# Design review: a nanobody against a DUF2218 protein

The target is a DUF2218 domain-containing protein from Actinomycetes, possibly a single domain of it: MTTVYGVIVTDRPERYAKQLAQHWAAKSTVTELEGGAVQIEMSPDAVTVLRPQPGELQVEASSAEFGDVVKRHLERFGTRDELALTWIGD

The starting binder is a nanobody (VHH) of 118 residues: QVQLQESGGGLVQAGGSLRLSCTTSGFDGSIVFVSWFRQAPGEEREFVGRIVMKDGSTYYADSVKGRFTISRDNAKNTFYLQMNSLKTEDTAVYYCAALHRVAIQQYWGQGTQVTVSS

Predicted starting complex, target first:
């Protein structure tokens, strides 16, 4: 269980954070945080935090496995923008 | 209490160099990465570069690649932004920001002004 951190370069970080939160709304607990950040908890072991920042979306996930799930969803949402999540420090 | 403080800003002629410092305190060694952003008058804040604590990897915006370098001191409390070959379009307030491992949010400094004159 190792937290992973990544970034997606985008001019629309808030949009994609909201899109993922809405996609999982029926099966998760979504907590809105300062600065437009959002925490999405699917289970105690599957939590992601999405932090909109200038020109990027910062992504944190509770495990590499759940991080892959988050990555696949965000990249699919942003196919037109060619979104690519890059994991940092690995 | 987590704190970041930028310093080293000032007036410099185009083509010159300047080094900014970001001193961190209260982080107890749990920083994931440190980033530099900048904001010119009337513009949105934009990414400049990042250094990752785990392995020292650095990343830069295309507009500054080859001119700016991020480094860290031996005491691991201070991060530097070395700015070379400065252009007037580099004029901005420069901010450092740090992501703490256990915090939900990224922490920001108050900024330091860099003015590049022609």
């Amino acid at each position: 269980m190792t937290t992973v951190y990544g970034v997606i370069v985008t001019d629309r970080p808030e949009r994609y954070a909201k899109q993922l939160a809405q996609h999982w709304a029926a099966k998760s607990t979504v907590t809105e945080l300062e600065g437009g950040a959002v925490q999405i908890e699917m289970s105690p072991d599957a939590v992601t935090v999405l932090r909109p920042q200038p020109g990027e979306l910062q992504v944190e996930a509770s495990s590499a496995e759940f991080g892959d799930v988050v990555k696949r969803h965000l990249e699919r949402f942003g196919t037109r923008d060619e979104l690519a999540l890059t994991w940092i420090g690995d | 209490q987590v704190q970041l403080q930028e310093s080293g800003g000032g007036l410099v002629q185009a083509g010159g160099s300047l080094r900014l410092s970001c001193t961190t305190s209260g982080f107890d060694g749990s920083i994931v990465f440190v980033s530099w952003f900048r904001q010119a008058p009337g513009e949105e804040r934009e990414f400049v570069g990042r250094i990752v604590m785990k392995d020292g990897s650095t990343y830069y915006a295309d507009s500054v690649k080859g001119r700016f370098t991020i480094s860290r001191d031996n005491a691991k409390n201070t991060f530097y932004l070395q700015m070379n070959s400065l252009k007037t379009e580099d004029t901005a307030v420069y901010y450092c920001a740090a992501l703490h491992r256990v915090a939900i949010q990224q922490y920001w400094g108050q900024g330091t002004q860099v003015t590049v004159s022609s």

The site lies mostly on the target's β-strands, which present Y5, L33 and I88 for packing and R51, Q53, E56 and Q58 for polar contacts. Target loops add P54 and D90. The nanobody meets this surface with all three of its binding loops (CDRs), while its framework residues F37, R45 and W108 rest against target P54. Residues are numbered sequentially along each chain, without an antibody numbering scheme.

All structures and effects on binding are computed estimates, and none has been tested experimentally. Each step mutates the current lead, the best design so far, and is compared with it.

## Step 1. F33E

F33E in CDR1 ranks far worse than the starting design. The phenylalanine lies against target Q58 and I88, and the variant has no reliable pose. Glutamate probably fails to replace the ring's broad surface and puts a charge beside a nonpolar side chain.

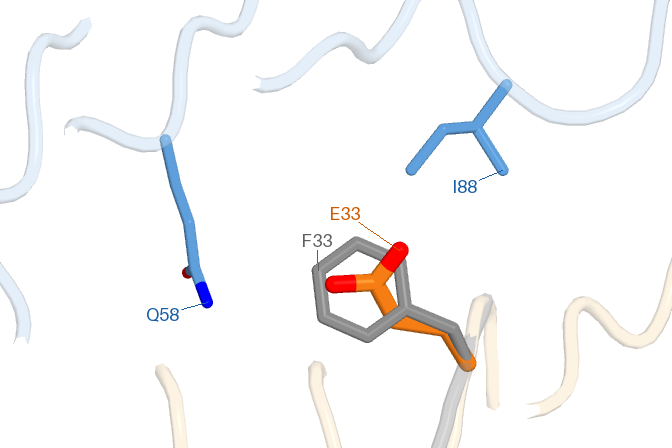
F33E laid onto the earlier pose, with the old side chain in gray, the new one in orange and target Q58 and I88 in blue. Each close-up shows one of several predicted models, with close polar atoms joined by dashes; the discussion ignores those that don't recur across predictions.

## Step 2. F33M and I104L

Pairing F33M in CDR1 with I104L in CDR3 is disfavored by the calculation. In the current lead, F33 covers target Q58 and I88, while I104 touches target L33 and makes a backbone hydrogen bond to target R51. Both replacements remain hydrophobic, suggesting that shape matters, but the variant's placement is uncertain and neither mutation can be singled out.

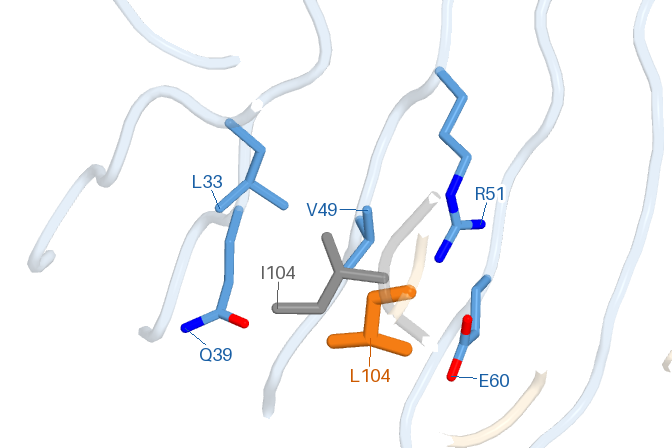
I104L with target L33, Q39, V49, R51 and E60.

## Step 3. V32H

V32H in CDR1 is predicted to impair binding severely. Valine offers a compact nonpolar surface to target Y5. Histidine is larger and more polar and may fit poorly beside that ring, although no dependable structure shows where it would settle.

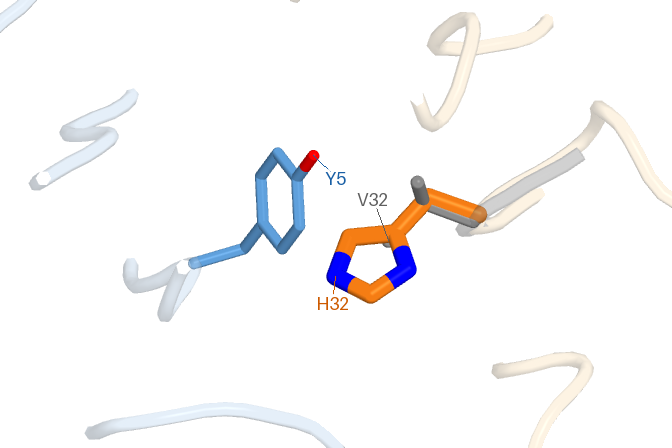
V32H beside target Y5, overlaid on the earlier pose.

## Step 4. R101F

With R101F in CDR3, the nanobody is expected to be a much weaker binder. R101 hydrogen-bonds to target Y5 through its backbone, which phenylalanine could in principle also do. That contact does not explain the result, and the variant's own contacts are uncertain.

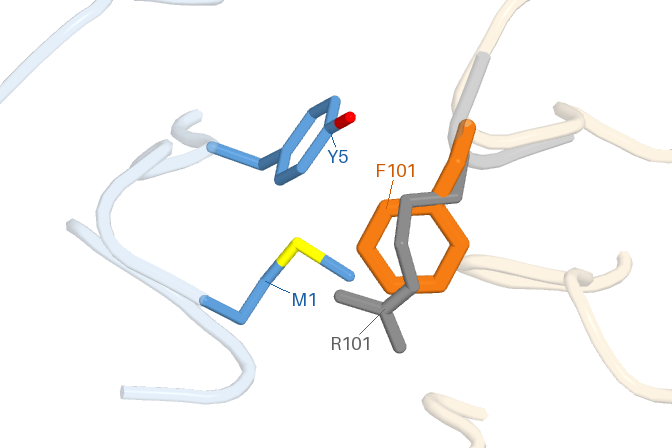
R101F with target M1 and Y5.

## Step 5. R50Y and L99K

The combination of R50Y in CDR2 and L99K in CDR3 ranks worse. R50 forms a salt bridge with target E56, and L99 sits against target Y5 and R51. Tyrosine cannot keep the charge pair, and lysine would bring a positive charge near the target's arginine. Either could contribute, but the variant cannot be placed reliably.

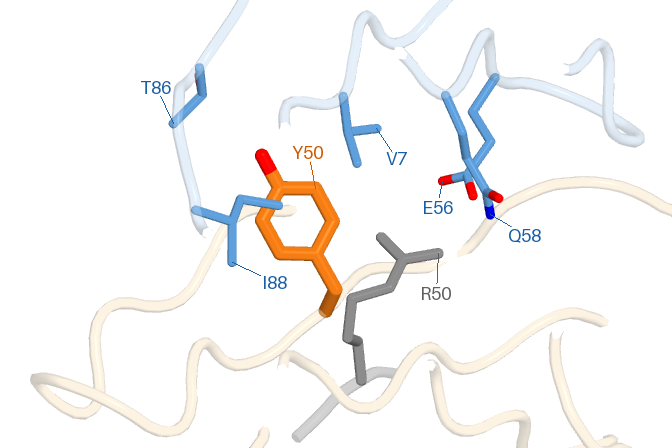
R50Y with target V7, E56, Q58, T86 and I88.

## Step 6. R50F and I104Q

The calculation disfavors R50F in CDR2 together with I104Q in CDR3. Phenylalanine has no charge to offer target E56. Glutamine could retain the backbone bond to target R51 but is probably a poorer partner for the nonpolar target L33. The modeled arrangement is uncertain, and the two effects cannot be separated.

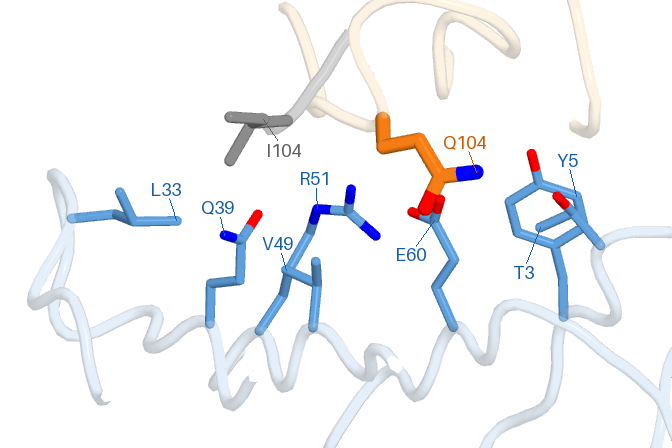
I104Q on the earlier pose, with target residues including L33, V49 and R51.

## Step 7. V52Q and L99F

V52Q in CDR2 with L99F in CDR3 ranks far below the current lead. V52 only grazes target G89, whereas L99 packs against target Y5 and R51. A rigid ring might crowd those residues, or the longer, polar glutamine might be hard to accommodate. No trustworthy pose distinguishes these possibilities.

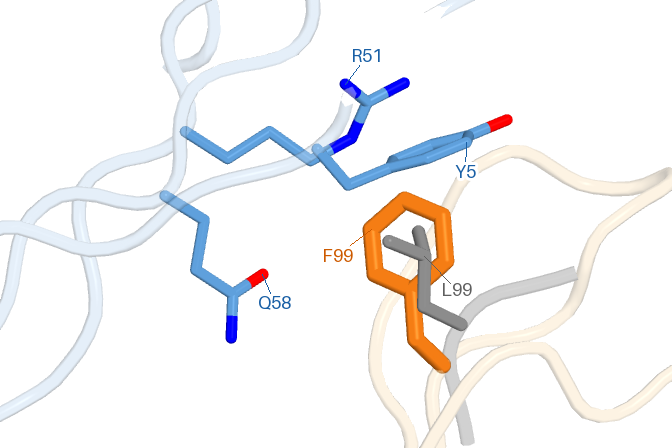
L99F with target Y5, R51 and Q58.

## Step 8. Q106S

Q106S in CDR3 is strongly disfavored. The glutamine hydrogen-bonds to target Q53 and Q58, a role suited to an amide that can both donate and accept. The variant's pose is unresolved, but serine is probably too short to reach the same partners.

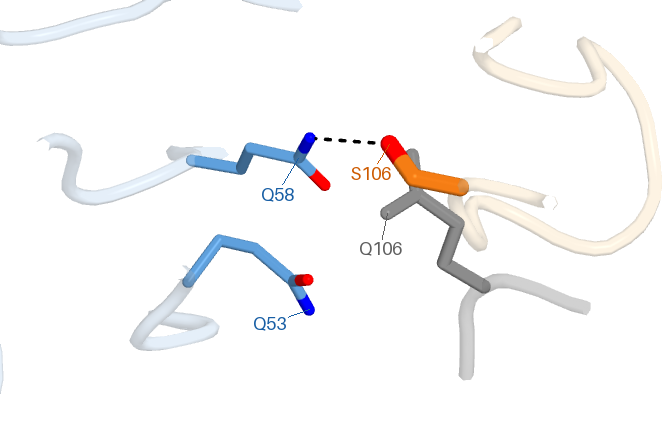
Q106S with target Q53 and Q58.

## Step 9. V102R

V102R in CDR3 is predicted to improve binding greatly, and this variant replaces the starting design as the current lead. Neither valine nor arginine makes a steady contact with the target here. The gains appear elsewhere: binder Y59 packs against target I88, binder R101 hydrogen-bonds to the backbone of target D90, and binder Q105 meets target E34. The effect therefore seems indirect, perhaps through a change in how the loop sits.

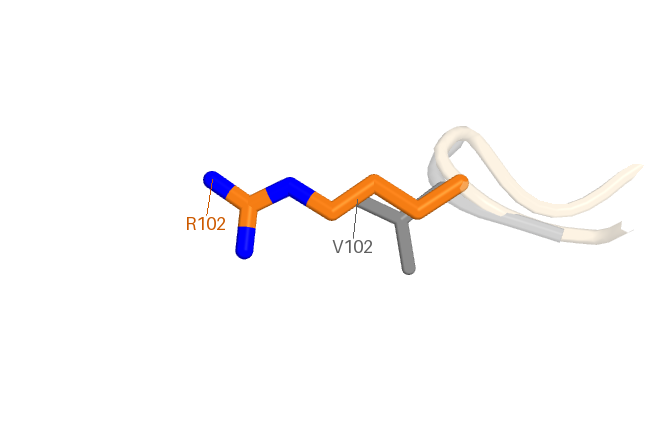
V102R, with no target residue near enough to be drawn.

## Step 10. L99W and A103D

Adding L99W and A103D, both in CDR3, is expected to give a much weaker binder. In the current lead, L99 contacts target Y5 and R51, and the backbone of A103 bonds to that same arginine. Tryptophan may be too bulky, and aspartate may disturb the close backbone approach despite its complementary charge. Without a reliable pose, the cause stays open.

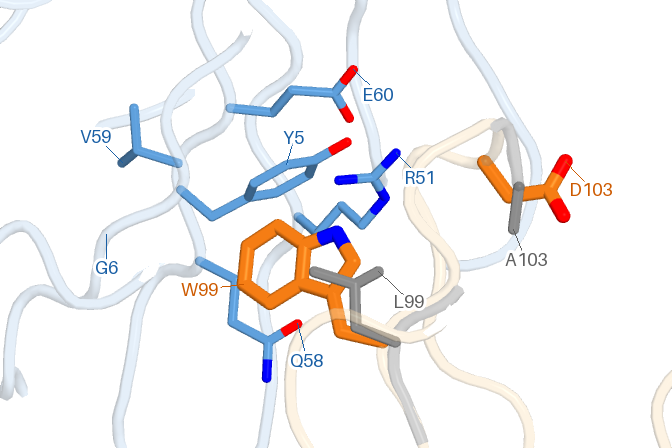
L99W and A103D on the earlier pose, with target residues including Y5, R51, Q58 and E60.

## Step 11. R50V and A103N

Together, R50V in CDR2 and A103N in CDR3 rank far worse. Valine cannot form the salt bridge to target E56, and asparagine adds bulk where the binder's backbone bonds to target R51. Both are plausible costs, though the model gives no firm picture of this complex.

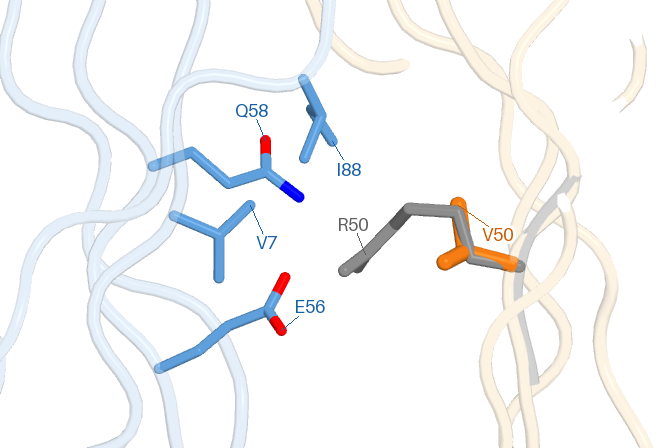
R50V overlaid on the earlier pose, with target V7, E56, Q58 and I88.

## Step 12. D28T and H100A

D28T in CDR1 with H100A in CDR3 is favored by the calculation, and both join V102R in the current lead. Neither position holds a steady target contact before or after, so direct contacts do not explain the gain. Removing a charge from one loop or a ring from the other may alter loop conformation, but the credit belongs to the pair.

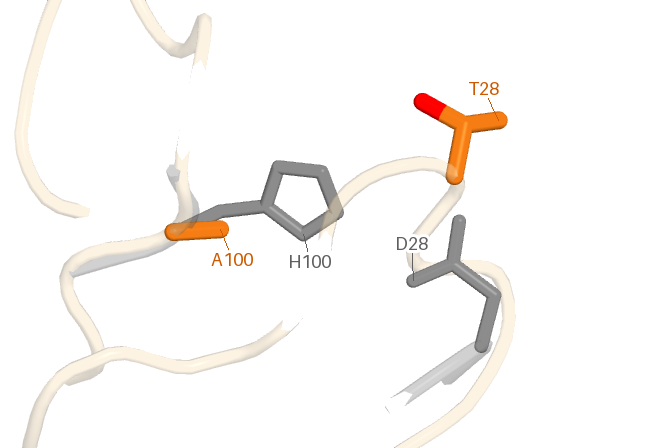
D28T and H100A, with the old binder laid onto the new pose and no target residue close enough to draw.

## Step 13. L99T

L99T in CDR3 is predicted to weaken binding sharply. Threonine is shorter and more polar than leucine and probably cannot fill the space against target Y5 and R51, although its placement is uncertain. This single mutation shows that the position matters by itself. The earlier pairs containing lysine, phenylalanine or tryptophan are consistent with a preference for leucine's size and nonpolar character.

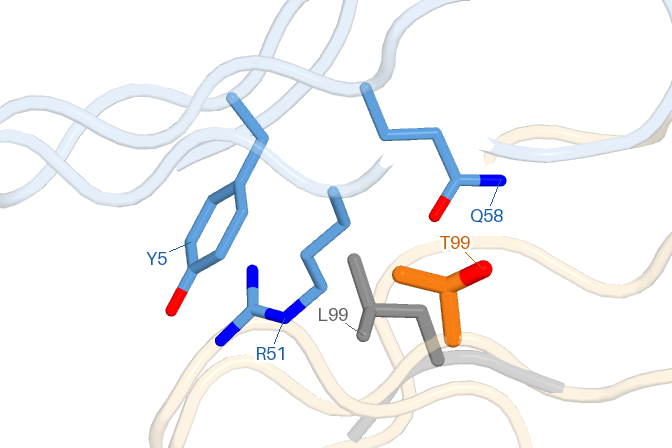
L99T on the earlier pose, with target Y5, R51 and Q58.

## Step 14. R50E

The charge reversal R50E in CDR2 ranks far worse. It replaces the salt bridge to target E56 with a likely repulsion, and no convincing pose emerges. Every replacement tried here removes the positive charge, which suggests that the charge matters, though only this one is tested alone.

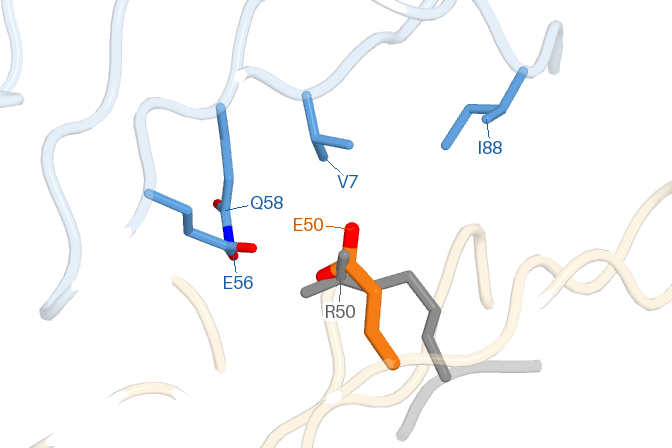
R50E with target V7, E56, Q58 and I88.

## Step 15. F33I

The calculation strongly disfavors F33I in CDR1. Isoleucine is hydrophobic, but its branched shape may not reproduce the ring's packing on target Q58 and I88, and its contacts cannot be assigned. Taken with the glutamate and methionine variants, this points to a preference for a flat aromatic surface.

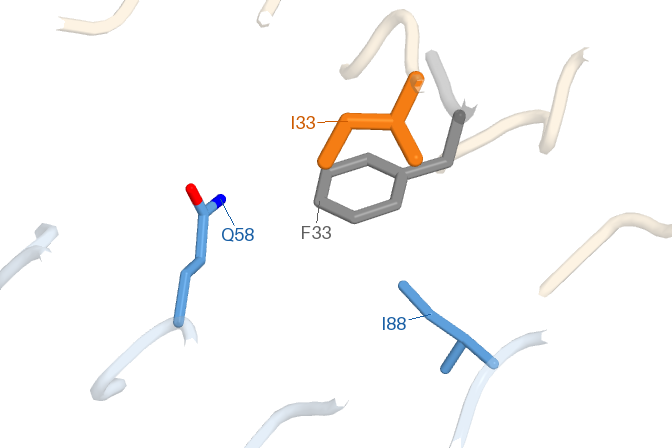
F33I with target Q58 and I88.

## Step 16. Y59D

Y59D in CDR2 ranks better and is carried into the current lead. The tyrosine's packing against target I88 is lost, and aspartate makes no steady contact in its place. Elsewhere, binder R101 now packs against target Y5. Binder Q105 gains a hydrogen bond to target E34 while losing those to target Q53 and the backbone of target E34 and G35. The rearranged CDR3 contacts may outweigh the losses, but why this mutation produces them is unclear.

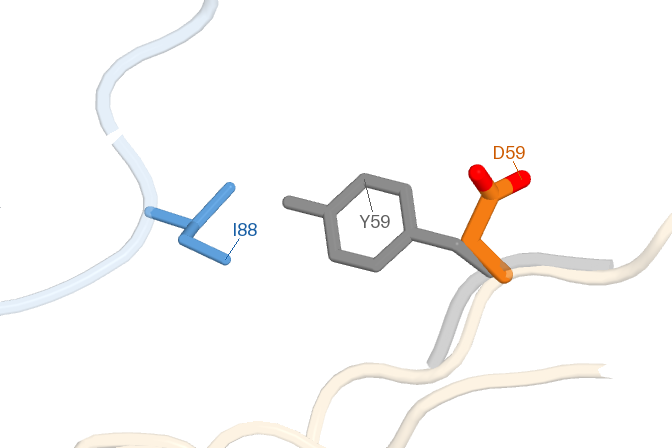
Y59D with target I88.

## The resulting design

The best design of the series carries D28T, Y59D, H100A and V102R: QVQLQESGGGLVQAGGSLRLSCTTSGFTGSIVFVSWFRQAPGEEREFVGRIVMKDGSTDYADSVKGRFTISRDNAKNTFYLQMNSLKTEDTAVYYCAALARRAIQQYWGQGTQVTVSS

It ranks far better than the start, and its interface is predicted with confidence. None of the four mutated residues makes a steady contact with the target.

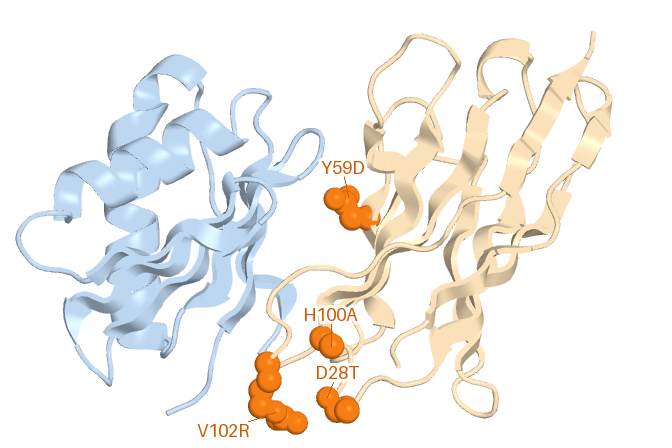
The whole final complex, with the target in pale blue, the binder in pale orange and the side chains that differ from the start as orange spheres.

## What this target wants from a binder

The predictions favor closely fitted nonpolar side chains against the target's strands: a compact valine at binder position 32 against target Y5 and G89, an aromatic ring at 33 against target Q58 and I88, and leucine at 99 against target Y5 and R51. Among the polar positions, they favor arginine at 50 for target E56 and a long amide at 106 for target Q53 and Q58. Arginine is also preferred to phenylalanine at 101, where it reaches target Y5 and the backbone of target D90. Each of these preferences has support from a single mutation.

Other contacts are less directly tested. Binder A103 and I104 make backbone hydrogen bonds to target R51, and binder V52 packs against target I88, but these are mutated only in pairs. The salt bridge from binder K54 to target D90, the bond from binder Q105 to target E34 and the framework patch around target P54 involve residues that are never varied.

The calculations argue against reversing the charge at 50, shortening 106, putting polar residues at 32, 33 or 99, or treating hydrophobic side chains as interchangeable. They favor keeping the contact residues and varying their surroundings, here with arginine at 102, aspartate at 59 and the pairing of threonine at 28 with alanine at 100.